Researcher: The surface this nanobody covers consists of two helical stretches and a loop, rich in aromatic side chains, on an NADPH-dependent FMN reductase-like domain-containing protein from Erysipelotrichales.

The target is: MKILIIIGSPKKHSFNYLFSQYAYQYLKKYCEVSYLDYHDLPYISSDNQYDFIETVERIKKEIEQADGLWIFASEYNLSYCAQLKNLLDWLSVPIQDHDFDQGTFIKGKKVTITSVAGTTGGRFVLTKLYELLNFIGMDLMKDDSTGVALLKEDFKEDIPHFTVEDFNHLYRQCDSFICYIKGSL

The starting binder, numbered sequentially rather than by an antibody scheme, is: ELQLVESGGGLVQAGGSLTVSCAASGFTISDYDMGWSRQAPGKERELVAGIDSNGITAYADTVKGRFTISRDNAKNTLYLQMNSLKPEDTAMYYCARADEEFAFLLDGFDYWGQGTQVTVSG

Folding the sequences together gives this model.
Amino acid sequence: MKILIIIGSPKKHSFNYLFSQYAYQYLKKYCEVSYLDYHDLPYISSDNQYDFIETVERIKKEIEQADGLWIFASEYNLSYCAQLKNLLDWLSVPIQDHDFDQGTFIKGKKVTITSVAGTTGGRFVLTKLYELLNFIGMDLMKDDSTGVALLKEDFKEDIPHFTVEDFNHLYRQCDSFICYIKGSL
Amino acid sequence: ELQLVESGGGLVQAGGSLTVSCAASGFTISDYDMGWSRQAPGKERELVAGIDSNGITAYADTVKGRFTISRDNAKNTLYLQMNSLKPEDTAMYYCARADEEFAFLLDGFDYWGQGTQVTVSG
């Protein structure tokens, strides 16, 4: 079993990256875990979406090898960041050129989502990701999605003050997602 | 050899402040995830605050903003500063260490002290 963590934040050492490291340490005892590097992904357009691009092919291979994806997303203007949207747009291009009926590379891929955000607790970015990920045909585990609400002081000091409940929820999400990937029916 | 010894408990009036301490021996506290739990009479033990080996902290919702966990690496001592104390904070307070990276889980802690009593009146 392999889980691929995707950080939806342009900041190098974001609170979402930091929080994901606790999930990483927990998960690595049960399965293979790694991070997706997509910083070199070009912006998608109708001019290039069917071009051979080595970065795109590498990312597709890493996602294909993963049994599940875990997105940790920052909340930018009540939504996800541009970089994460661009990644998801590349992954939702039809497998056959201009044939939307053949499905996409990402269809049916299992995914769960988490957000570390300000006082909203990421509820807006999580809602928008829920809508987008379902629309592009991903298999979203919506139950146990963790949202963390941080204070303005945490961002000002660049030091997060999590709660015990935040971590209890994260580790429950780890257990649930492992079960979800196994298809425990 | 490994020991966790809590101290600094006592009786305090509601709205008051108290600091409890945990002297560690047999290991270096900065290398481990450490925490404070509490158990009130007739209640389950609960994790109150934790600090991981990187210095990241977490607090139970019931104490966030009132309690502060910290450590003094030179003294090998863990602290819990408790402000704005309430009668509901009355409990035996236990210092804890985890062997693994499972910071901030009550069941992730492997070693416990004998505890120090905190009683909040009023």
């Amino acid at each position: 079993m392999k889980i691929l963590i995707i950080i939806g934040s342009p900041k190098k050492h974001s609170f979402n990256y930091l929080f994901s490291q606790y999930a990483y340490q927990y998960l690595k005892k049960y399965c293979e875990v790694s991070y997706l590097d997509y910083h070199d992904l070009p912006y998608i357009s109708s001019d290039n979406q069917y071009d051979f691009i080595e970065t795109v092919e590498r990312i597709k291979k890493e996602i294909e090898q993963a049994d599940g994806l875990w997105i940790f997303a920052s909340e930018y203007n009540l939504s996800y960041c541009a970089q994460l949207k661009n990644l998801l747009d590349w992954l939702s291009v039809p497998i056959q050129d201009h044939d939307f009926d053949q499905g996409t590379f990402i269809k049916g891929k299992k995914v769960t989502i988490t957000s570390v955000a300000g006082t909203t607790g990421g509820r807006f970015v999580l809602t928008k990701l829920y809508e987008l990920l379902n629309f592009i045909g991903m298999d979203l585990m919506k139950d146990d999605s963790t949202g963390v609400a941080l204070l303005k002081e945490d961002f000002k000091e660049d030091i997060p003050h999590f709660t015990v409940e935040d971590f209890n929820h994260l580790y429950r999400q780890c257990d649930s997602f492992i079960c979800y990937i196994k298809g425990s029916l | 050899e490994l020991q966790l010894v809590e101290s600094g408990g006592g009786l305090v009036q509601a709205g008051g402040s108290l600091t409890v301490s945990c002297a560690a021996s047999g290991f270096t506290i900065s290398d481990y995830d450490m925490g404070w739990s509490r158990q009130a009479p007739g209640k389950e033990r609960e994790l109150v605050a934790g600090i991981d080996s990187n210095g990241i902290t977490a607090y139970a919702d019931t104490v966030k903003g009132r309690f502060t966990i910290s450590r003094d690496n030179a003294k090998n001592t863990l602290y819990l500063q408790m402000n704005s104390l309430k009668p509901e904070d009355t409990a035996m307070y236990y210092c804890a260490r985890a062997d693994e990276e499972f910071a901030f889980l009550l069941d992730g802690f492997d070693y416990w002290g004998q505890g120090t009593q905190v009683t909040v009146s009023g």

Modeller: All the structures and binding changes we discuss are computed, and none is measured.

Researcher: The first candidate is I56V/F102E/F104Y. In the binder's CDR2, Ile56 rests on target Leu18, Tyr22, Pro160 and Phe162. In CDR3, Phe102 meets target Tyr26 and Lys29, and Phe104 meets target Tyr22 and Phe167. What happens?

Modeller: Computed binding goes down sharply, and no reliable pose emerges. Adding charge and polarity against aromatic surfaces may be costly, but no single mutation can be blamed.

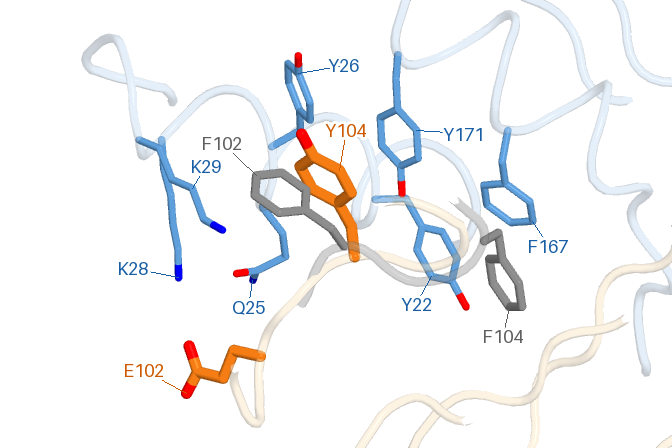
F104Y and F102E are overlaid on the earlier pose near target Tyr22, Tyr26, Lys29 and Phe167, with old side chains gray, new ones orange and target residues blue. The close-ups each come from a single predicted structure, whose polar contacts are dashed; the text goes by what most predictions agree on, which may be fewer bonds.

Researcher: What about I56V/F102Y/F104L, at those same contacts?

Modeller: Predicted binding is far weaker, again without a dependable pose. The smaller side chains at binder positions 56 and 104 may leave target Tyr22 poorly covered.

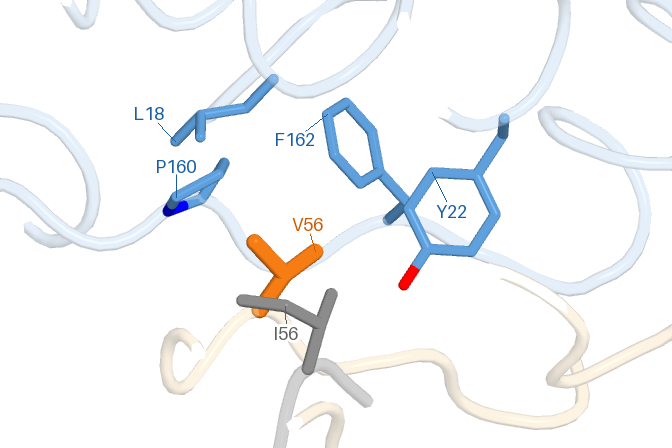
I56V appears with target Leu18, Tyr22, Pro160 and Phe162.

Researcher: I56R/A98S/F102H changes two of those binder residues, plus Ala98, which has no steady target contact.

Modeller: Computed binding goes down a long way. The binder cannot be placed confidently, though I suspect arginine suits the hydrophobic patch poorly.

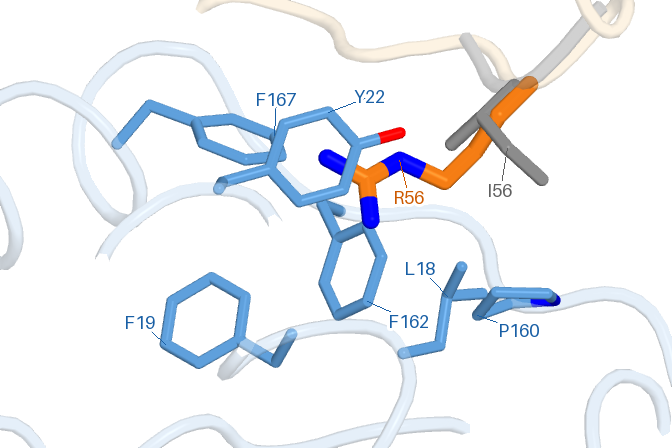
I56R is overlaid on the earlier pose beside target Leu18, Tyr22, Pro160 and Phe162.

Researcher: And T57A/F102G/L105S? Binder Thr57 grazes the target loop, Phe102 lies on target Tyr26 and Lys29, and Leu105 on target Asn168 and Tyr171.

Modeller: Predicted binding is weaker. Ala57 still grazes the loop, while Ser105 keeps only target Tyr171, which Gly102 merely brushes. Lost CDR3 packing is the likely cost.

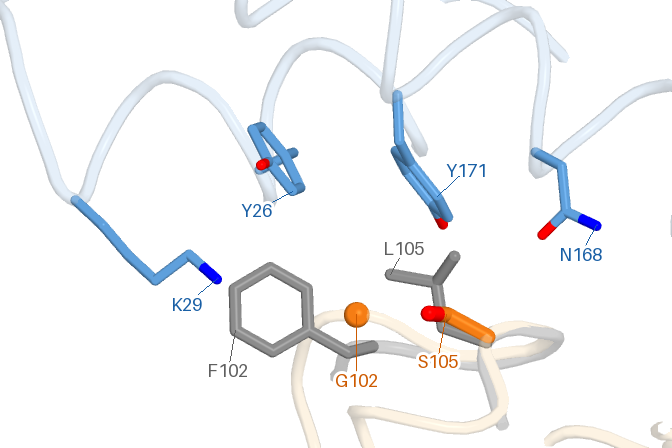
L105S and F102G are shown with target Tyr26, Lys29, Asn168 and Tyr171.

Researcher: Y59F/F102Y changes Phe102 alongside binder Tyr59, whose backbone hydrogen-bonds to the backbones of target Phe162 and Val164.

Modeller: Computed binding goes up, making this the incumbent, the design that subsequent mutations build on. Both positions keep their contacts, and binder Glu101 gains a salt bridge to target Lys28. That may help, but I cannot divide the credit between the mutations.

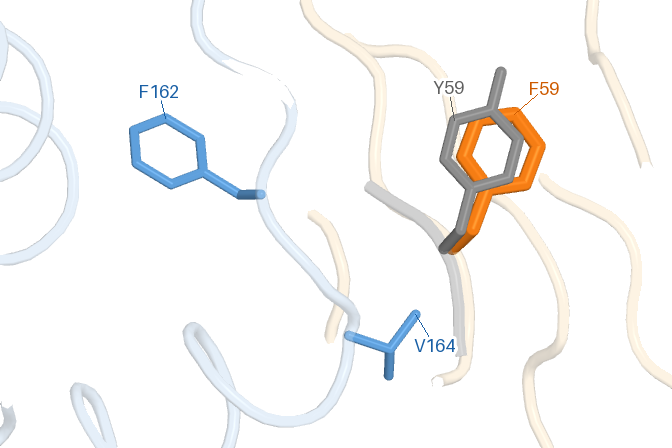
Y59F is shown beside target Phe162 and Val164.

Researcher: How does L105R fare? In the incumbent, Leu105 leans on target Tyr171.

Modeller: Predicted binding is essentially unchanged, so leucine stays. Arginine keeps that contact and hydrogen-bonds to target Tyr26. Binder Ile56 picks up target Leu18, but Phe59 loses its bond to target Phe162, so the changes may cancel.

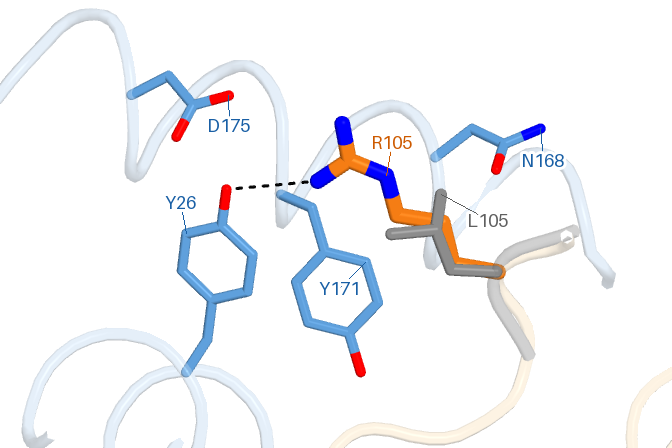
L105R appears among target Tyr26, Asn168, Tyr171 and Asp175.

Researcher: Take F59Y/Y102G. Phe59 makes those backbone bonds, and Tyr102 sits against target Tyr26 and Lys29.

Modeller: This gives weaker predicted binding. Tyr59 bonds only to target Val164, Gly102 just skims target Tyr171, and the bridge to target Lys28 disappears. Both candidates with Gly102 suggest that the ring matters, though neither isolates it.

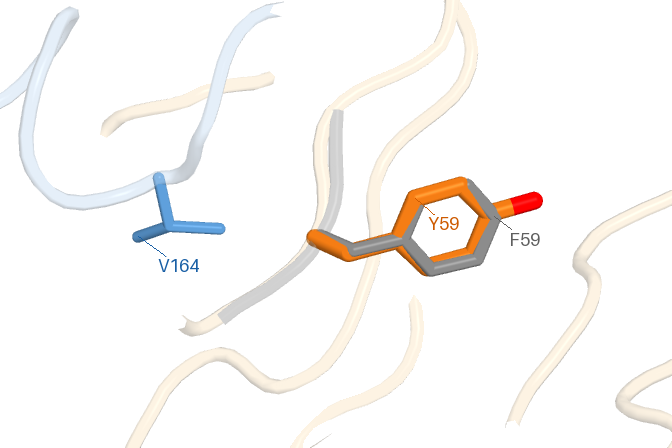
F59Y is drawn with target Val164.

Researcher: What of A103V/F104Q? Binder Ala103 touches target Tyr22, and its backbone hydrogen-bonds to target Tyr171. Phe104 lies against target Tyr22 and Phe167.

Modeller: Computed binding goes down steeply, leaving no trustworthy pose. Polar glutamine probably cannot replace a ring among aromatics, although valine may contribute.

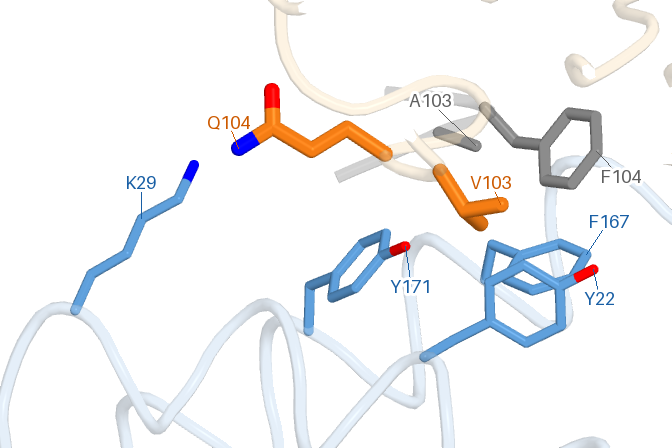
F104Q and A103V are overlaid on the earlier pose near target Tyr22, Phe167 and Tyr171.

Researcher: G108A alters a CDR3 glycine with no stable target contact.

Modeller: Predicted binding is stronger, and Ala108 joins the incumbent. It makes no stable contact either, so the interface offers no explanation. Alanine might restrain the loop's flexibility.

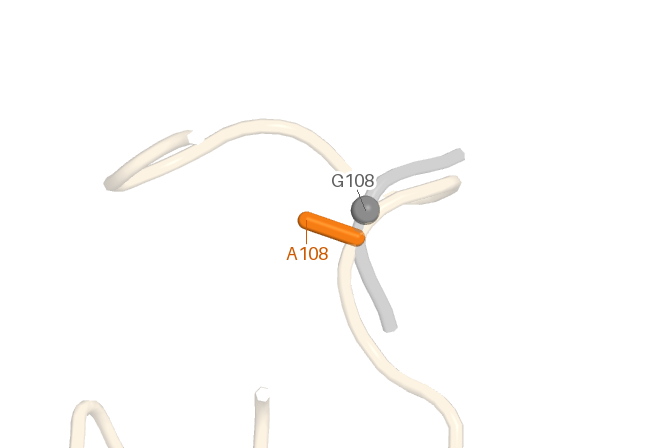
G108A is shown with no target residue near enough to draw.

Researcher: And I56L? Binder Ile56 currently touches target Pro160 and Phe162.

Modeller: Computed binding holds about level, and the incumbent stands. Leucine also reaches target Tyr22, perhaps offset by binder Phe59 losing its backbone bond to target Phe162.

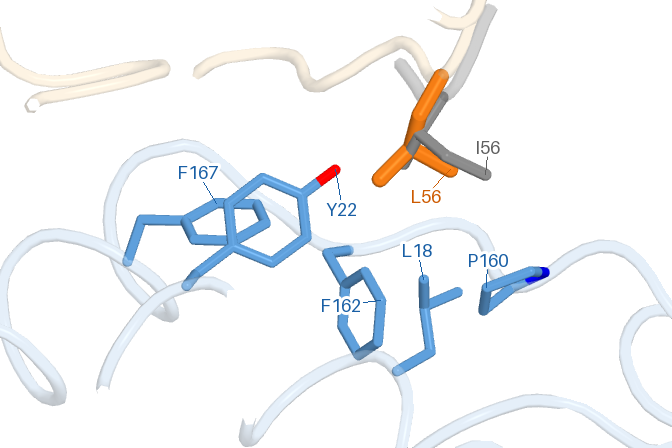
I56L appears with target Tyr22, Pro160 and Phe162.

Researcher: What does A103V do alone, given Ala103's contacts with target Tyr22 and Tyr171?

Modeller: Computed binding goes down. Valine keeps the backbone bond to Tyr171 but loses the Tyr22 packing, and binder Tyr102 loses a hydrogen bond to target Tyr30. In this setting, the branched side chain may shift CDR3.

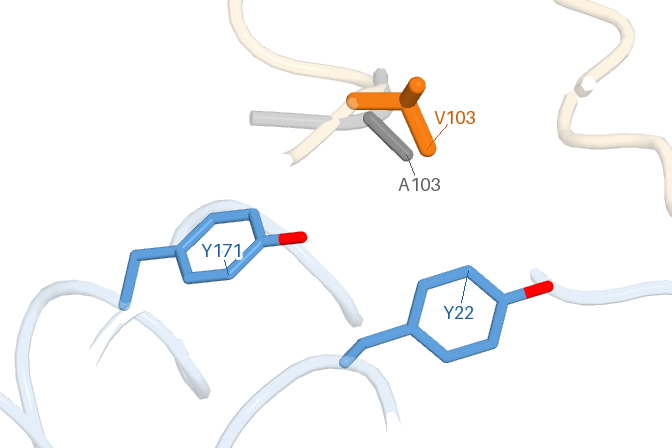
A103V is drawn beside target Tyr22 and Tyr171.

Researcher: D33S/I56L/A103V combines the previous two mutations with one at CDR1 Asp33, which lacks a steady target contact.

Modeller: Predicted binding is stronger, and all three are carried forward. Ser33 has no steady contact, Leu56 adds target Tyr22, and Val103 hardly touches the target. Binder Tyr102 moves from target Tyr26 to Tyr22 and Gln25, and binder Glu100 gains a salt bridge to target Lys29. Binder Ala58 loses target Thr163, and Phe59 its bond to target Phe162. Since neither I56L nor A103V helps alone, either Ser33 or the combination may let CDR3 settle differently.

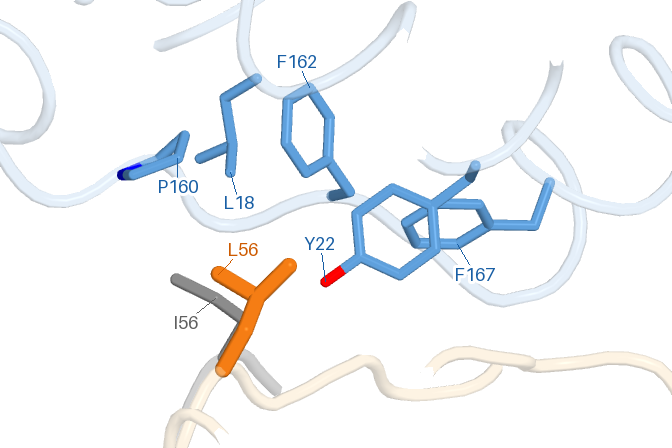
I56L is shown among target Tyr22, Pro160, Phe162 and Phe167.

Researcher: Consider D52A/A58S. In CDR2, Asp52 hydrogen-bonds to target Tyr22, and Ala58 nestles against target Phe167.

Modeller: Predicted binding is much weaker, with no credible pose. Removing a hydrogen bond and putting a hydroxyl into a nonpolar contact could each hurt.

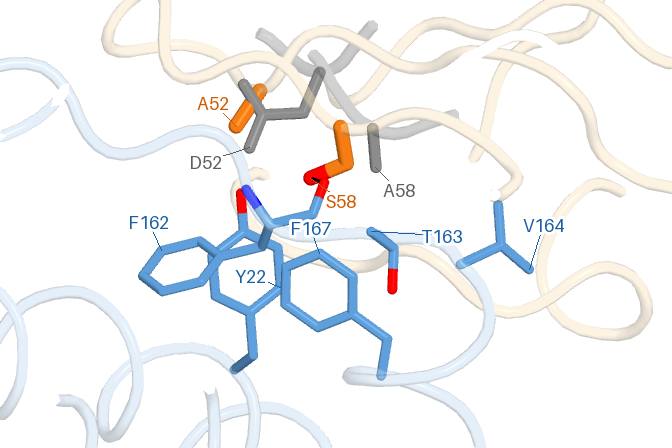
A58S and D52A appear with target Tyr22, Phe162 and Phe167.

Researcher: How about F59Y/L105F? Phe59 bonds to the backbone of target Val164, and Leu105 contacts target Tyr171.

Modeller: Computed binding goes down markedly. Both contacts persist and Phe105 adds target Tyr26, so the contacts do not explain the drop.

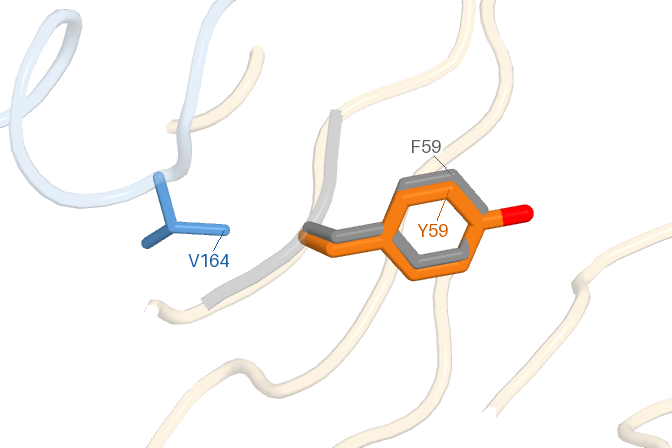
F59Y is shown next to target Val164.

Researcher: F59Y/Y102H/L105P changes those same residues and Tyr102, now resting on target Tyr22 and Gln25.

Modeller: The result is far weaker predicted binding. All three positions keep their contacts, His102 adds a backbone bond to target Tyr171, and binder Ala58 and Glu100 gain packing on target Thr163 and Lys29, respectively. The cause is unclear, though proline might strain CDR3.

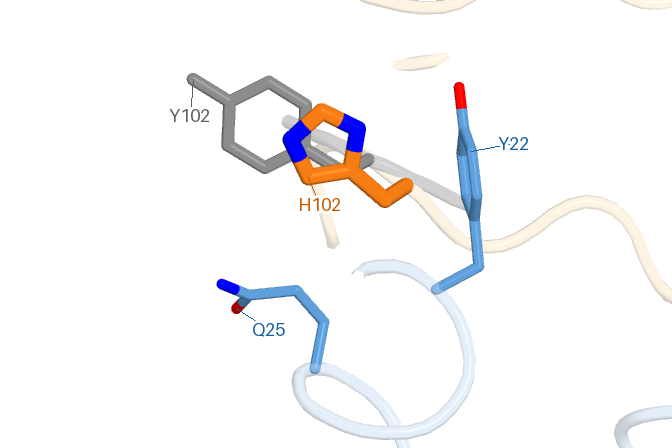
Y102H is drawn with target Tyr22 and Gln25.

Researcher: Which design comes out best overall?

Modeller: The one carrying D33S/I56L/Y59F/F102Y/A103V/G108A, whose predicted binding is far stronger than the starting binder's.

Its sequence is: ELQLVESGGGLVQAGGSLTVSCAASGFTISDYSMGWSRQAPGKERELVAGIDSNGLTAFADTVKGRFTISRDNAKNTLYLQMNSLKPEDTAMYYCARADEEYVFLLDAFDYWGQGTQVTVSG

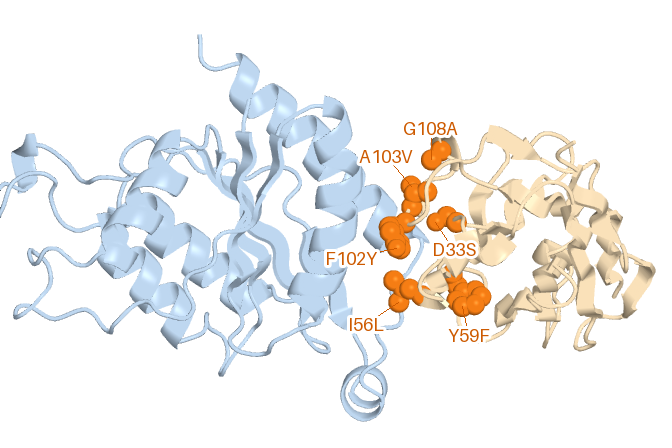
The whole final complex shows the target in pale blue, the binder in pale orange and the side chains that differ from the start as orange spheres.

Researcher: What does this target want from a binder?

Modeller: The predictions favor surrounding target Tyr22 with a hydrogen-bond partner, Asp52, an aliphatic residue, Leu56 or Ile56, and the rings of Tyr102 and Phe104. Phe104 and the small Ala58 cover target Phe167, while Leu105 covers target Tyr171, where arginine is also tolerated. Acidic Glu100 pairs with target Lys29.

Binder position 59 holds target Val164 through its backbone, with phenylalanine preferred, although that change is never isolated. The framework contributes too: Leu47, Asp61 and Lys64 meet target Val164, Glu165 and His161, respectively. Ala108 is favored without any steady contact.

The predictions argue against glycine at binder position 102, smaller or more polar residues at 104, arginine at 56, and changing Asp52 and Ala58 together, though all that evidence comes from combined mutations. They favor Val103 only alongside Ser33 and Leu56, and extra contacts alone do not ensure stronger computed binding.